# Designing a minibinder against Toxin ParE1/3/4 from Maricaulis

Target sequence: MTIAWSARAKDDLVTIFTRIAADNIDAAARLRDHMFKAVGMLGTYPSMGRTGRVASTRELALPGTAYLVIYRQNGDGIEILRVLHGARDWP

Starting binder sequence: MKKDYFKELRNIAKKAEKLANNKSLSKKARKYARKAAEKLLEVAKRKSFTKKDKDELMRLVKKLAAEADKQEQVFDIIFESFRTRKEWIKSQ

Folding the sequences together gives this model.
């Protein structure tokens, strides 16, 4: 399955990574590796996240972090809707 | 052995050039990737990576990230170059 990123999810990534990189570049790189590996697995296992609080969405928690990837299956692809720190920001 | 930090920046510029030549990306995304590659090559030629250079590279990559679906490759440009800059500064 293909992975597409919503405009808001791209903005989420910019905010997250530029903020962390300002303080700890190695931590930002580790989070990037972890997040993109997990998101890549959604292409193979689109149902690995739990059923989301918003209809037609699923939520993938990144193990060992407070980050949550909100996504949906859109035809033959996965669309990443949001990347959030902490579940309280969703919805 | 003395690390060649500016050879590392040239290698990162090649990654940005790959994005600049990737026709699956929009014309705007390819333009920002090309500008990021050019900035990295300029820094490598000058052998000096100032805060102004860091800030401009961040600005270009932010714009590239907004335009492209190749998010992992896009953020590699930032993380690898800023790590290289940090190590170069420490070595001075």
């Amino acid at each position: 399955m293909t992975i597409a990123w919503s405009a808001r999810a791209k903005d989420d990534l910019v905010t997250i990574f530029t903020r962390i990189a300002a303080d700890n570049i190695d931590a930002a790189a580790r989070l990037r590796d972890h997040m993109f590996k997990a998101v890549g697995m959604l292409g193979t296992y689109p149902s690995m996240g739990r059923t989301g609080r918003v209809a037609s969405t699923r939520e993938l928690a990144l193990p060992g972090t407070a980050y949550l990837v909100i996504y949906r299956q859109n035809g033959d692809g996965i669309e990443i809707l949001r990347v959030l720190h902490g579940a309280r920001d969703w919805p | 052995m003395k690390k060649d930090y500016f050879k590392e920046l040239r290698n990162i510029a090649k990654k940005a050039e790959k994005l600049a030549n990737n026709k699956s990306l929009s014309k705007k995304a390819r333009k920002y990737a090309r500008k990021a590659a050019e900035k990295l090559l300029e820094v490598a030629k000058r052998k000096s990576f100032t805060k102004k250079d860091k800030d401009e590279l961040m600005r270009l990559v932010k714009k590239l990230a907004a335009e492209a679906d190749k998010q992992e490759q896009v953020f590699d440009i930032i993380f690898e170059s800023f790590r290289t800059r940090k190590e170069w500064i420490k070595s001075q």

All structures and effects on binding described here are a model's predictions, plausible perhaps, but not measured.

## 1. A65L

The model suggests that A65L lowers affinity for the target. Binder position 65, in helix 3, only grazes target K10 and V14 with either side chain. Elsewhere, binder D69 loses its hydrogen bond to the backbone of target W5, and binder F75 trades target V14 for F36. The extra bulk may shift the binder without adding useful packing.

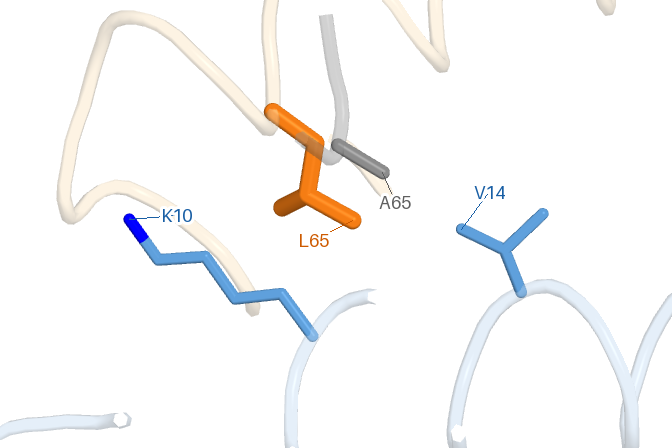
A65L beside target K10 and V14, with the old side chain gray, the new one orange and target residues blue. In every panel, a dashed line is a polar contact in that particular model; the text follows the consensus of the predictions, so the two can differ.

## 2. E72V

With E72V, predicted affinity decreases. Valine keeps this helix 4 position packed against target R32 and F36 and removes a repulsion with target D33, but it cannot form glutamate's salt bridge to R32. Binder D69 and Q71 also lose their hold on target W5, so the cost may come from either site.

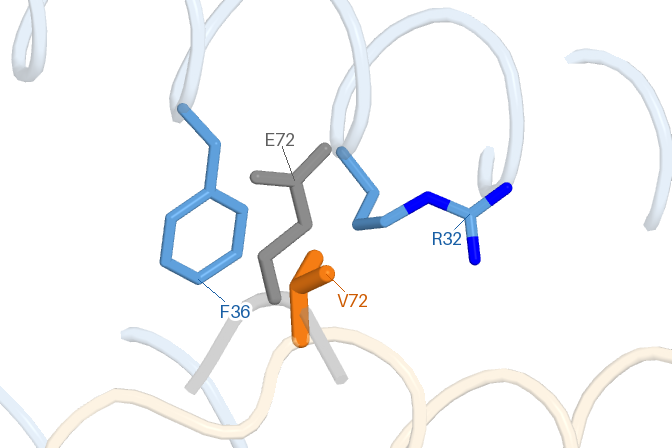
E72V with target R32 and F36.

## 3. R83K

For the R83K variant, computed affinity holds about steady. Arginine in binder helix 4 forms a salt bridge with target D26, whereas lysine only brushes I25 and D26. Binder F79 also slips off target A29. These contacts seem to contribute little, and the parent sequence keeps R83.

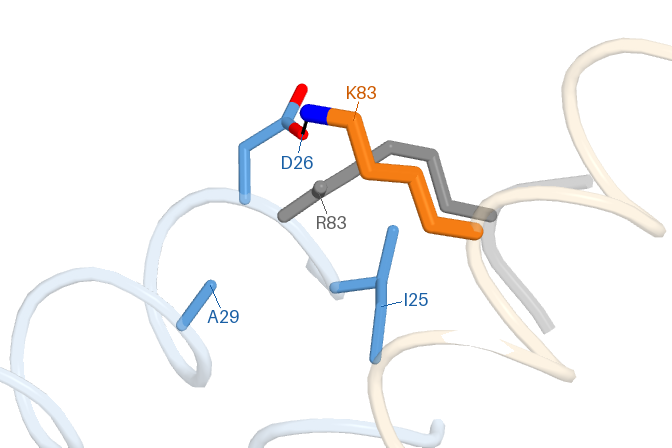
R83K with target I25, D26 and A29.

## 4. F75T+E80Y

F75T+E80Y, both in helix 4, is expected to make the binder bind worse. F75 lies against target L13, V14 and F17, while the smaller threonine meets F17, R32 and F36. E80 has no consistent contact, and tyrosine hardly reaches target R32.

Binder I78 picks up target V14 and F17, and binder A66 gains a backbone hydrogen bond to target K10. However, the bond from D69 to target W5 and the packing of F79 on target F17 disappear. Removing a ring from a hydrophobic patch is a plausible cost, though either replacement could be responsible.

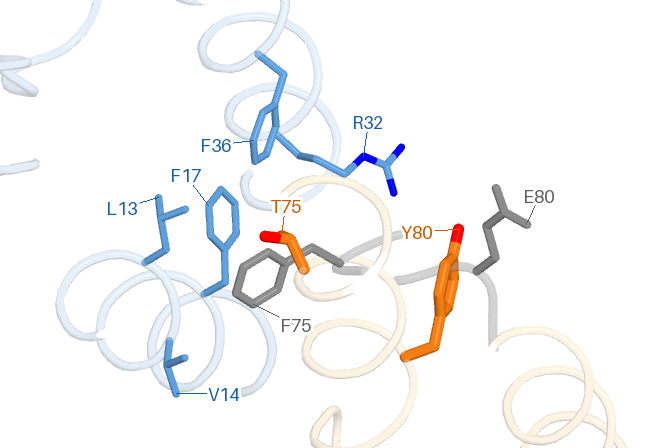
F75T+E80Y with target L13, V14, F17, R32 and F36.

## 5. D69E+F79M

The model suggests that D69E+F79M leaves affinity far lower, with no reliable placement of the binder. In the parent sequence, loop residue D69 bonds to the backbone of target W5 and pairs with target K10. F79, in helix 4, covers target F17, A28, A29 and R32. A longer acid could spoil the loop's geometry, or flexible methionine could pack less well; the trial cannot separate them.

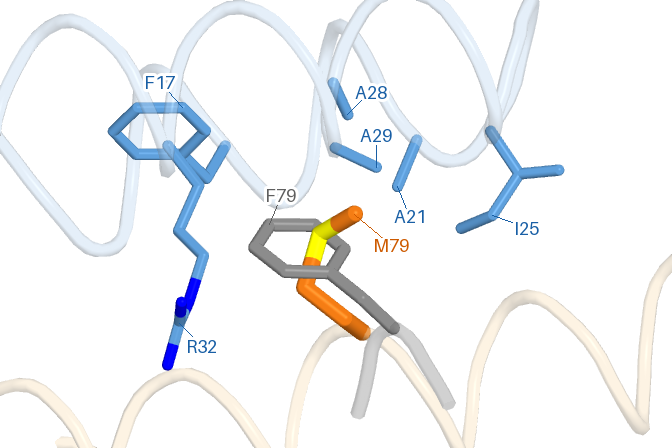
F79M with target F17, A21, I25, A28, A29 and R32.

## 6. E80Q

With E80Q, affinity will probably fall sharply. The model no longer settles on a bound arrangement. Binder E80 has no lasting contact with the target, so the contacts do not explain the loss.

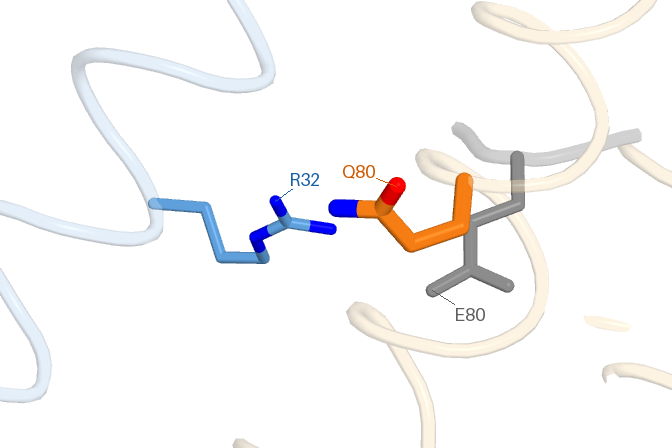
E80Q with target R32.

## 7. F79W

For the F79W variant, predicted affinity declines steeply, and no dependable complex emerges. Tryptophan's double ring may be too large for the space that phenylalanine occupies among target F17, A28, A29 and R32.

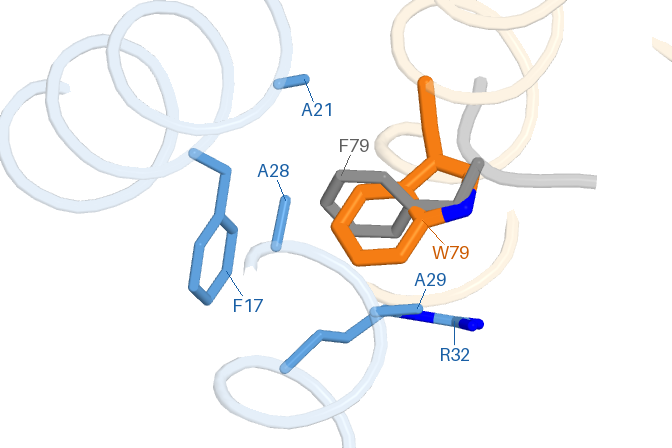
F79W with target F17, A21, A28, A29 and R32.

## 8. E80S

E80S is expected to make the binder bind far worse. As with glutamine, the binder's placement becomes uncertain without an obvious contact to blame. A negative charge near target R32 might help, but the variant with uncharged Y80 still docks, so charge is at most part of the explanation.

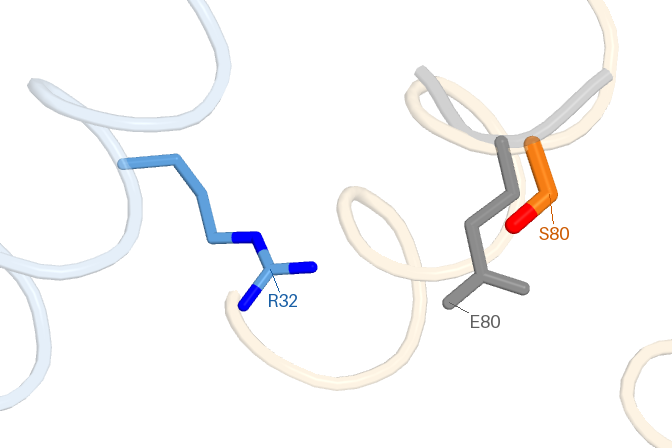
E80S, laid onto the earlier design's pose, with target R32.

## 9. E72D+D76K

The model suggests that E72D+D76K greatly reduces affinity, and it cannot place the binder with confidence. Both original acids in helix 4 form salt bridges with target R32. Aspartate shortens one and lysine reverses the other's charge. Repulsion from R32 is a reasonable inference, although neither replacement is tested alone.

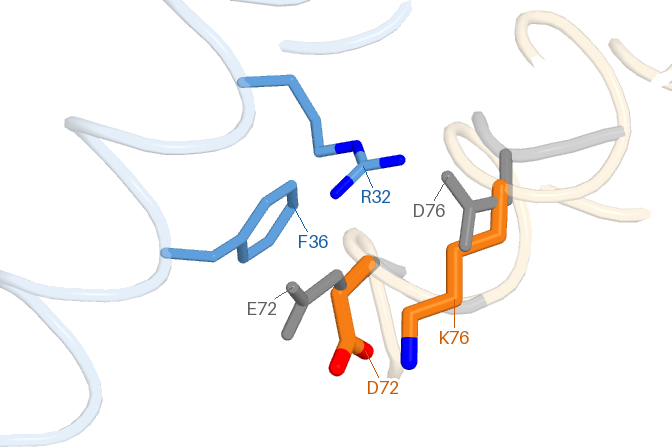
E72D+D76K, laid onto the earlier design's pose, with target R32 and F36.

## 10. A65Q+D69G

With A65Q+D69G, predicted affinity drops heavily, leaving no trustworthy bound structure. Glutamine adds bulk where alanine only skims target K10 and V14. Glycine removes the acid that pairs with K10 and may loosen the loop that bonds to target W5. Either could contribute.

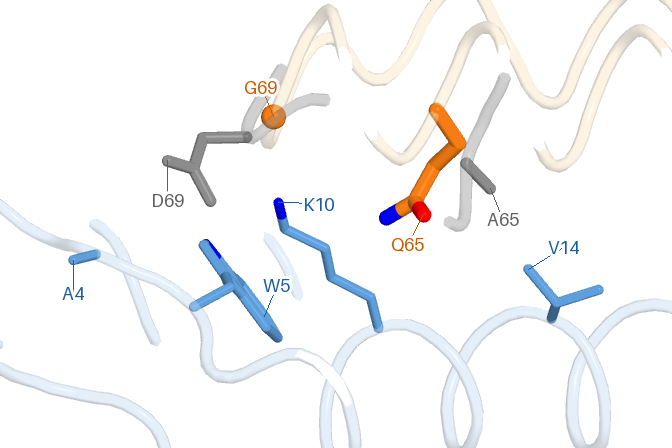
A65Q+D69G with target A4, W5, K10 and V14.

## 11. A66L

For the A66L variant, predicted affinity improves greatly. Alanine in binder helix 3 scarcely reaches target K10, whereas leucine packs against K10, D11 and V14. It probably fills a gap, burying V14 and the carbon portions of the charged side chains. Binder F79 gives up target A29 at little apparent cost. Unlike leucine at neighbouring position 65, this one makes close contact, and the variant becomes the parent sequence.

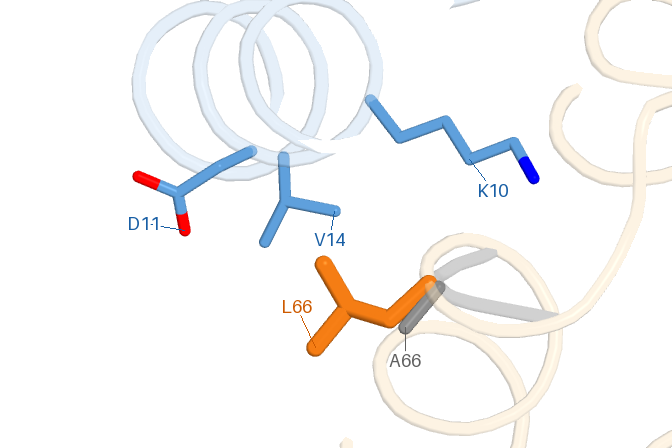
A66L with target K10, D11 and V14.

## 12. A68S+F75Y

A68S+F75Y is expected to make the binder bind better. Loop position 68 stays at the fringe of target K10. Tyrosine at 75 keeps the packing on target L13 and F17, adds F36, and exchanges packing on V14 for a hydrogen bond to its backbone. Binder D69 also gains packing on target W5.

A ring that also offers a hydroxyl is the likelier source of the gain, but serine's share is unknown. Both replacements enter the parent sequence.

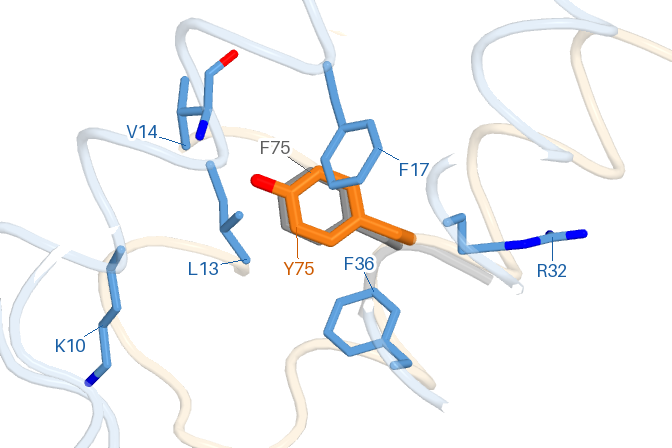
F75Y with target K10, L13, V14, F17, R32 and F36.

## 13. F79Q

The model suggests that F79Q lowers affinity. In the current parent sequence, F79 packs against target F17, A21, I25, A28 and R32. Glutamine touches A28, A29 and R32 and hydrogen-bonds to the backbone of I25, but leaves F17 and A21. The polar bond apparently does not repay the lost hydrophobic packing.

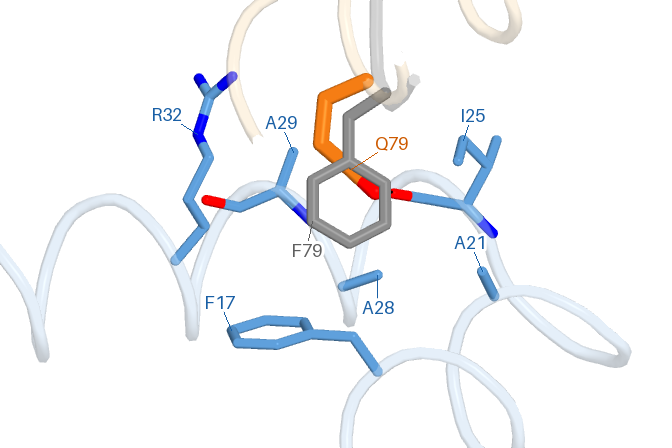
F79Q with target F17, A21, I25, A28, A29 and R32.

## 14. Y75S

With Y75S, affinity will probably decrease. Serine touches target F17 and R32 but loses L13, F36 and the bond to the V14 backbone. Binder Q71 gains target K10, while binder L66 loses target V14 and binder K86 loses a salt bridge with target D26. A hydroxyl seems insufficient without the ring's reach and surface.

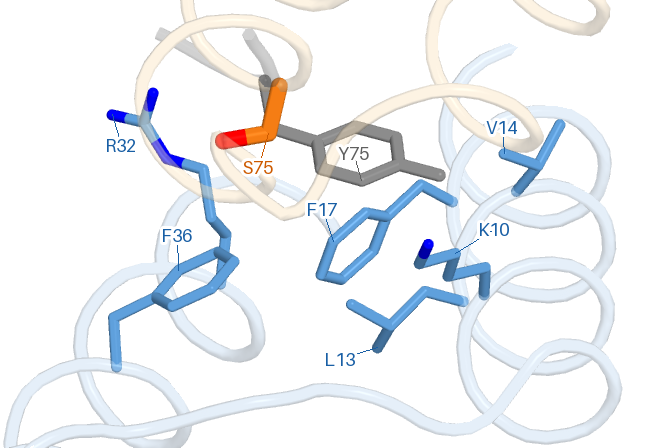
Y75S with target K10, L13, V14, F17, R32 and F36.

## 15. Y75E

For the Y75E variant, computed affinity declines sharply, and the model finds no convincing way to dock it. Glutamate removes the ring and would place a charge among target L13, F17 and F36, where shedding its water is probably costly.

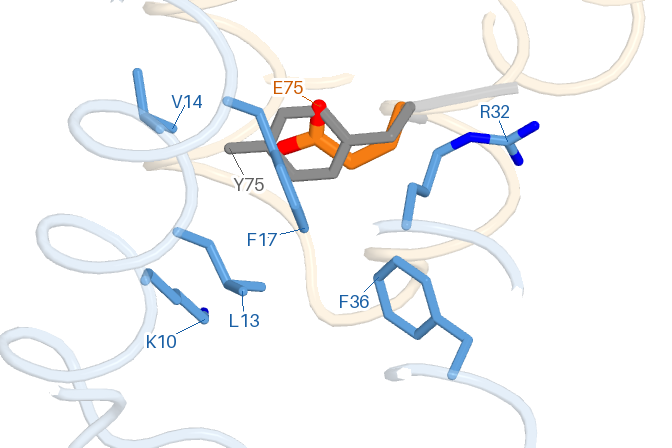
Y75E with target K10, L13, V14, F17, R32 and F36.

## 16. S68D+Q71L

S68D+Q71L is expected to make the binder bind far worse. D68 gains a backbone hydrogen bond to target K10. Leucine at 71, in helix 4, keeps glutamine's packing on target W5 and F36 but loses L13. Between them, binder D69 loses its bond to the W5 backbone. The pair may reshape the loop, with neither replacement singled out.

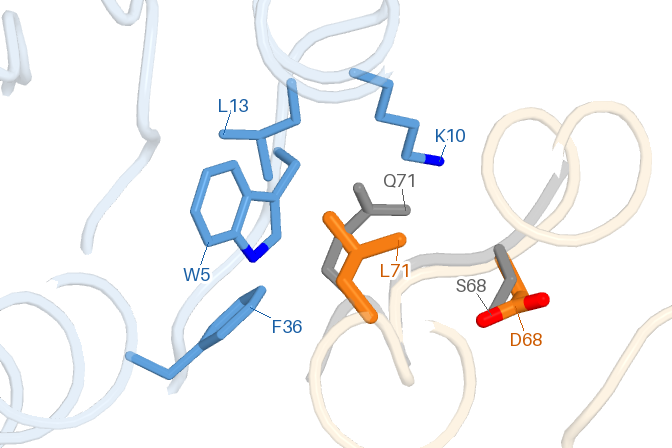
S68D+Q71L with target W5, K10, L13 and F36.

## 17. F79L

The model suggests that F79L raises affinity. Leucine keeps the packing on target F17, I25, A28 and R32, giving up A21. Binder E80 now forms a salt bridge with R32, while binder D69 loses its packing on target W5. A compact hydrophobe may let helix 4 sit more comfortably, consistent with the poorer predictions for bulky tryptophan and polar glutamine. F79L joins the parent sequence.

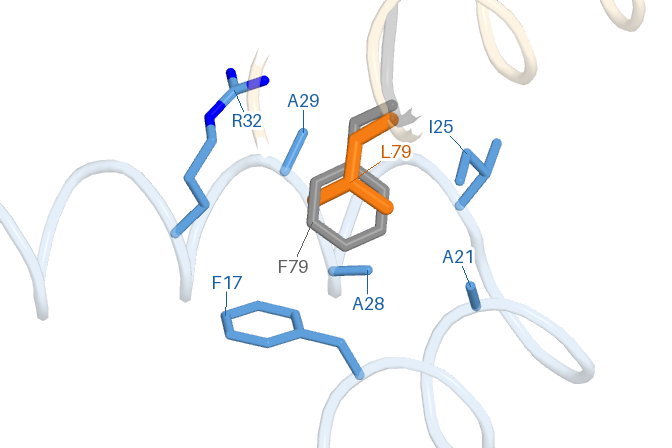
F79L with target F17, A21, I25, A28, A29 and R32.

## 18. L66E+E72R

With L66E+E72R, predicted affinity decreases greatly. Glutamate at 66 loses leucine's packing on target K10, D11 and V14 and sits near the negative D11. Arginine at 72 still packs on target F36 but approaches the positive R32. Binder K62 also loses target T18, and binder Y75 loses R32, although a repulsion between binder R83 and R32 disappears. Both replacements bring like charges together, and both may be costly.

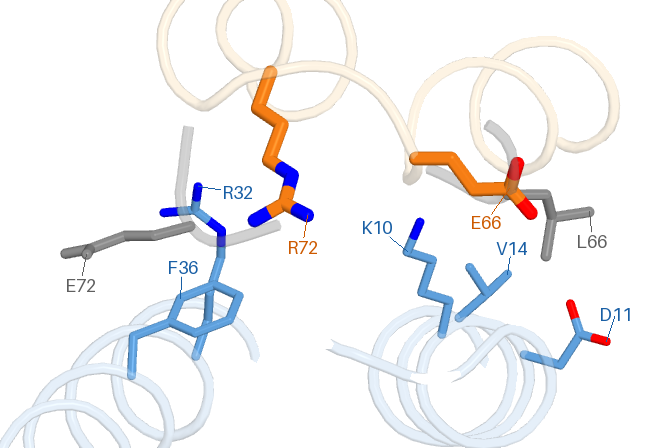
L66E+E72R with target K10, D11, V14, R32 and F36.

## What the target wants

The best design carries A66L+A68S+F75Y+F79L. It is predicted to bind far better than the starting binder, with a confidently modelled interface.

Final binder sequence: MKKDYFKELRNIAKKAEKLANNKSLSKKARKYARKAAEKLLEVAKRKSFTKKDKDELMRLVKKLALESDKQEQVYDIILESFRTRKEWIKSQ

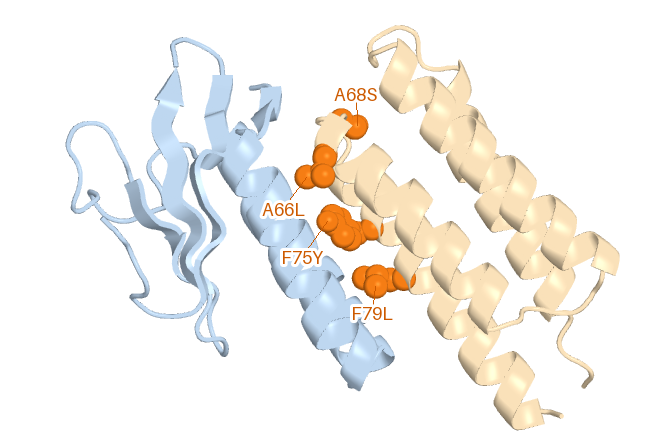
The final complex, with the target pale blue, the binder pale orange and side chains that differ from the start as orange spheres.

The predictions favor well-fitted packing along the target's helices. Binder position 66 suits leucine against target K10, D11 and V14, the largest single gain. Position 75 suits an aromatic ring against target L13, F17 and F36, with tyrosine also bonding to the V14 backbone. Position 79 suits a medium-sized hydrophobe against target F17, I25 and A28.

They also favor keeping binder D69, which bonds to the target strand at W5 and pairs with K10, and Q71, which packs on target W5, L13 and F36. The W5 bond is lost in several poorer variants. Acids are worth retaining around target R32: binder D76 and E80 pair with it in the final model, while E72 packs on nearby F36. Binder position 83 tolerates arginine or lysine.

The predictions argue against added bulk at binder position 65, small or charged residues at 75, tryptophan or glutamine at 79, and replacing E80. Positive charges facing target R32 and an acid facing target D11 also look unfavorable, though that evidence comes from paired replacements.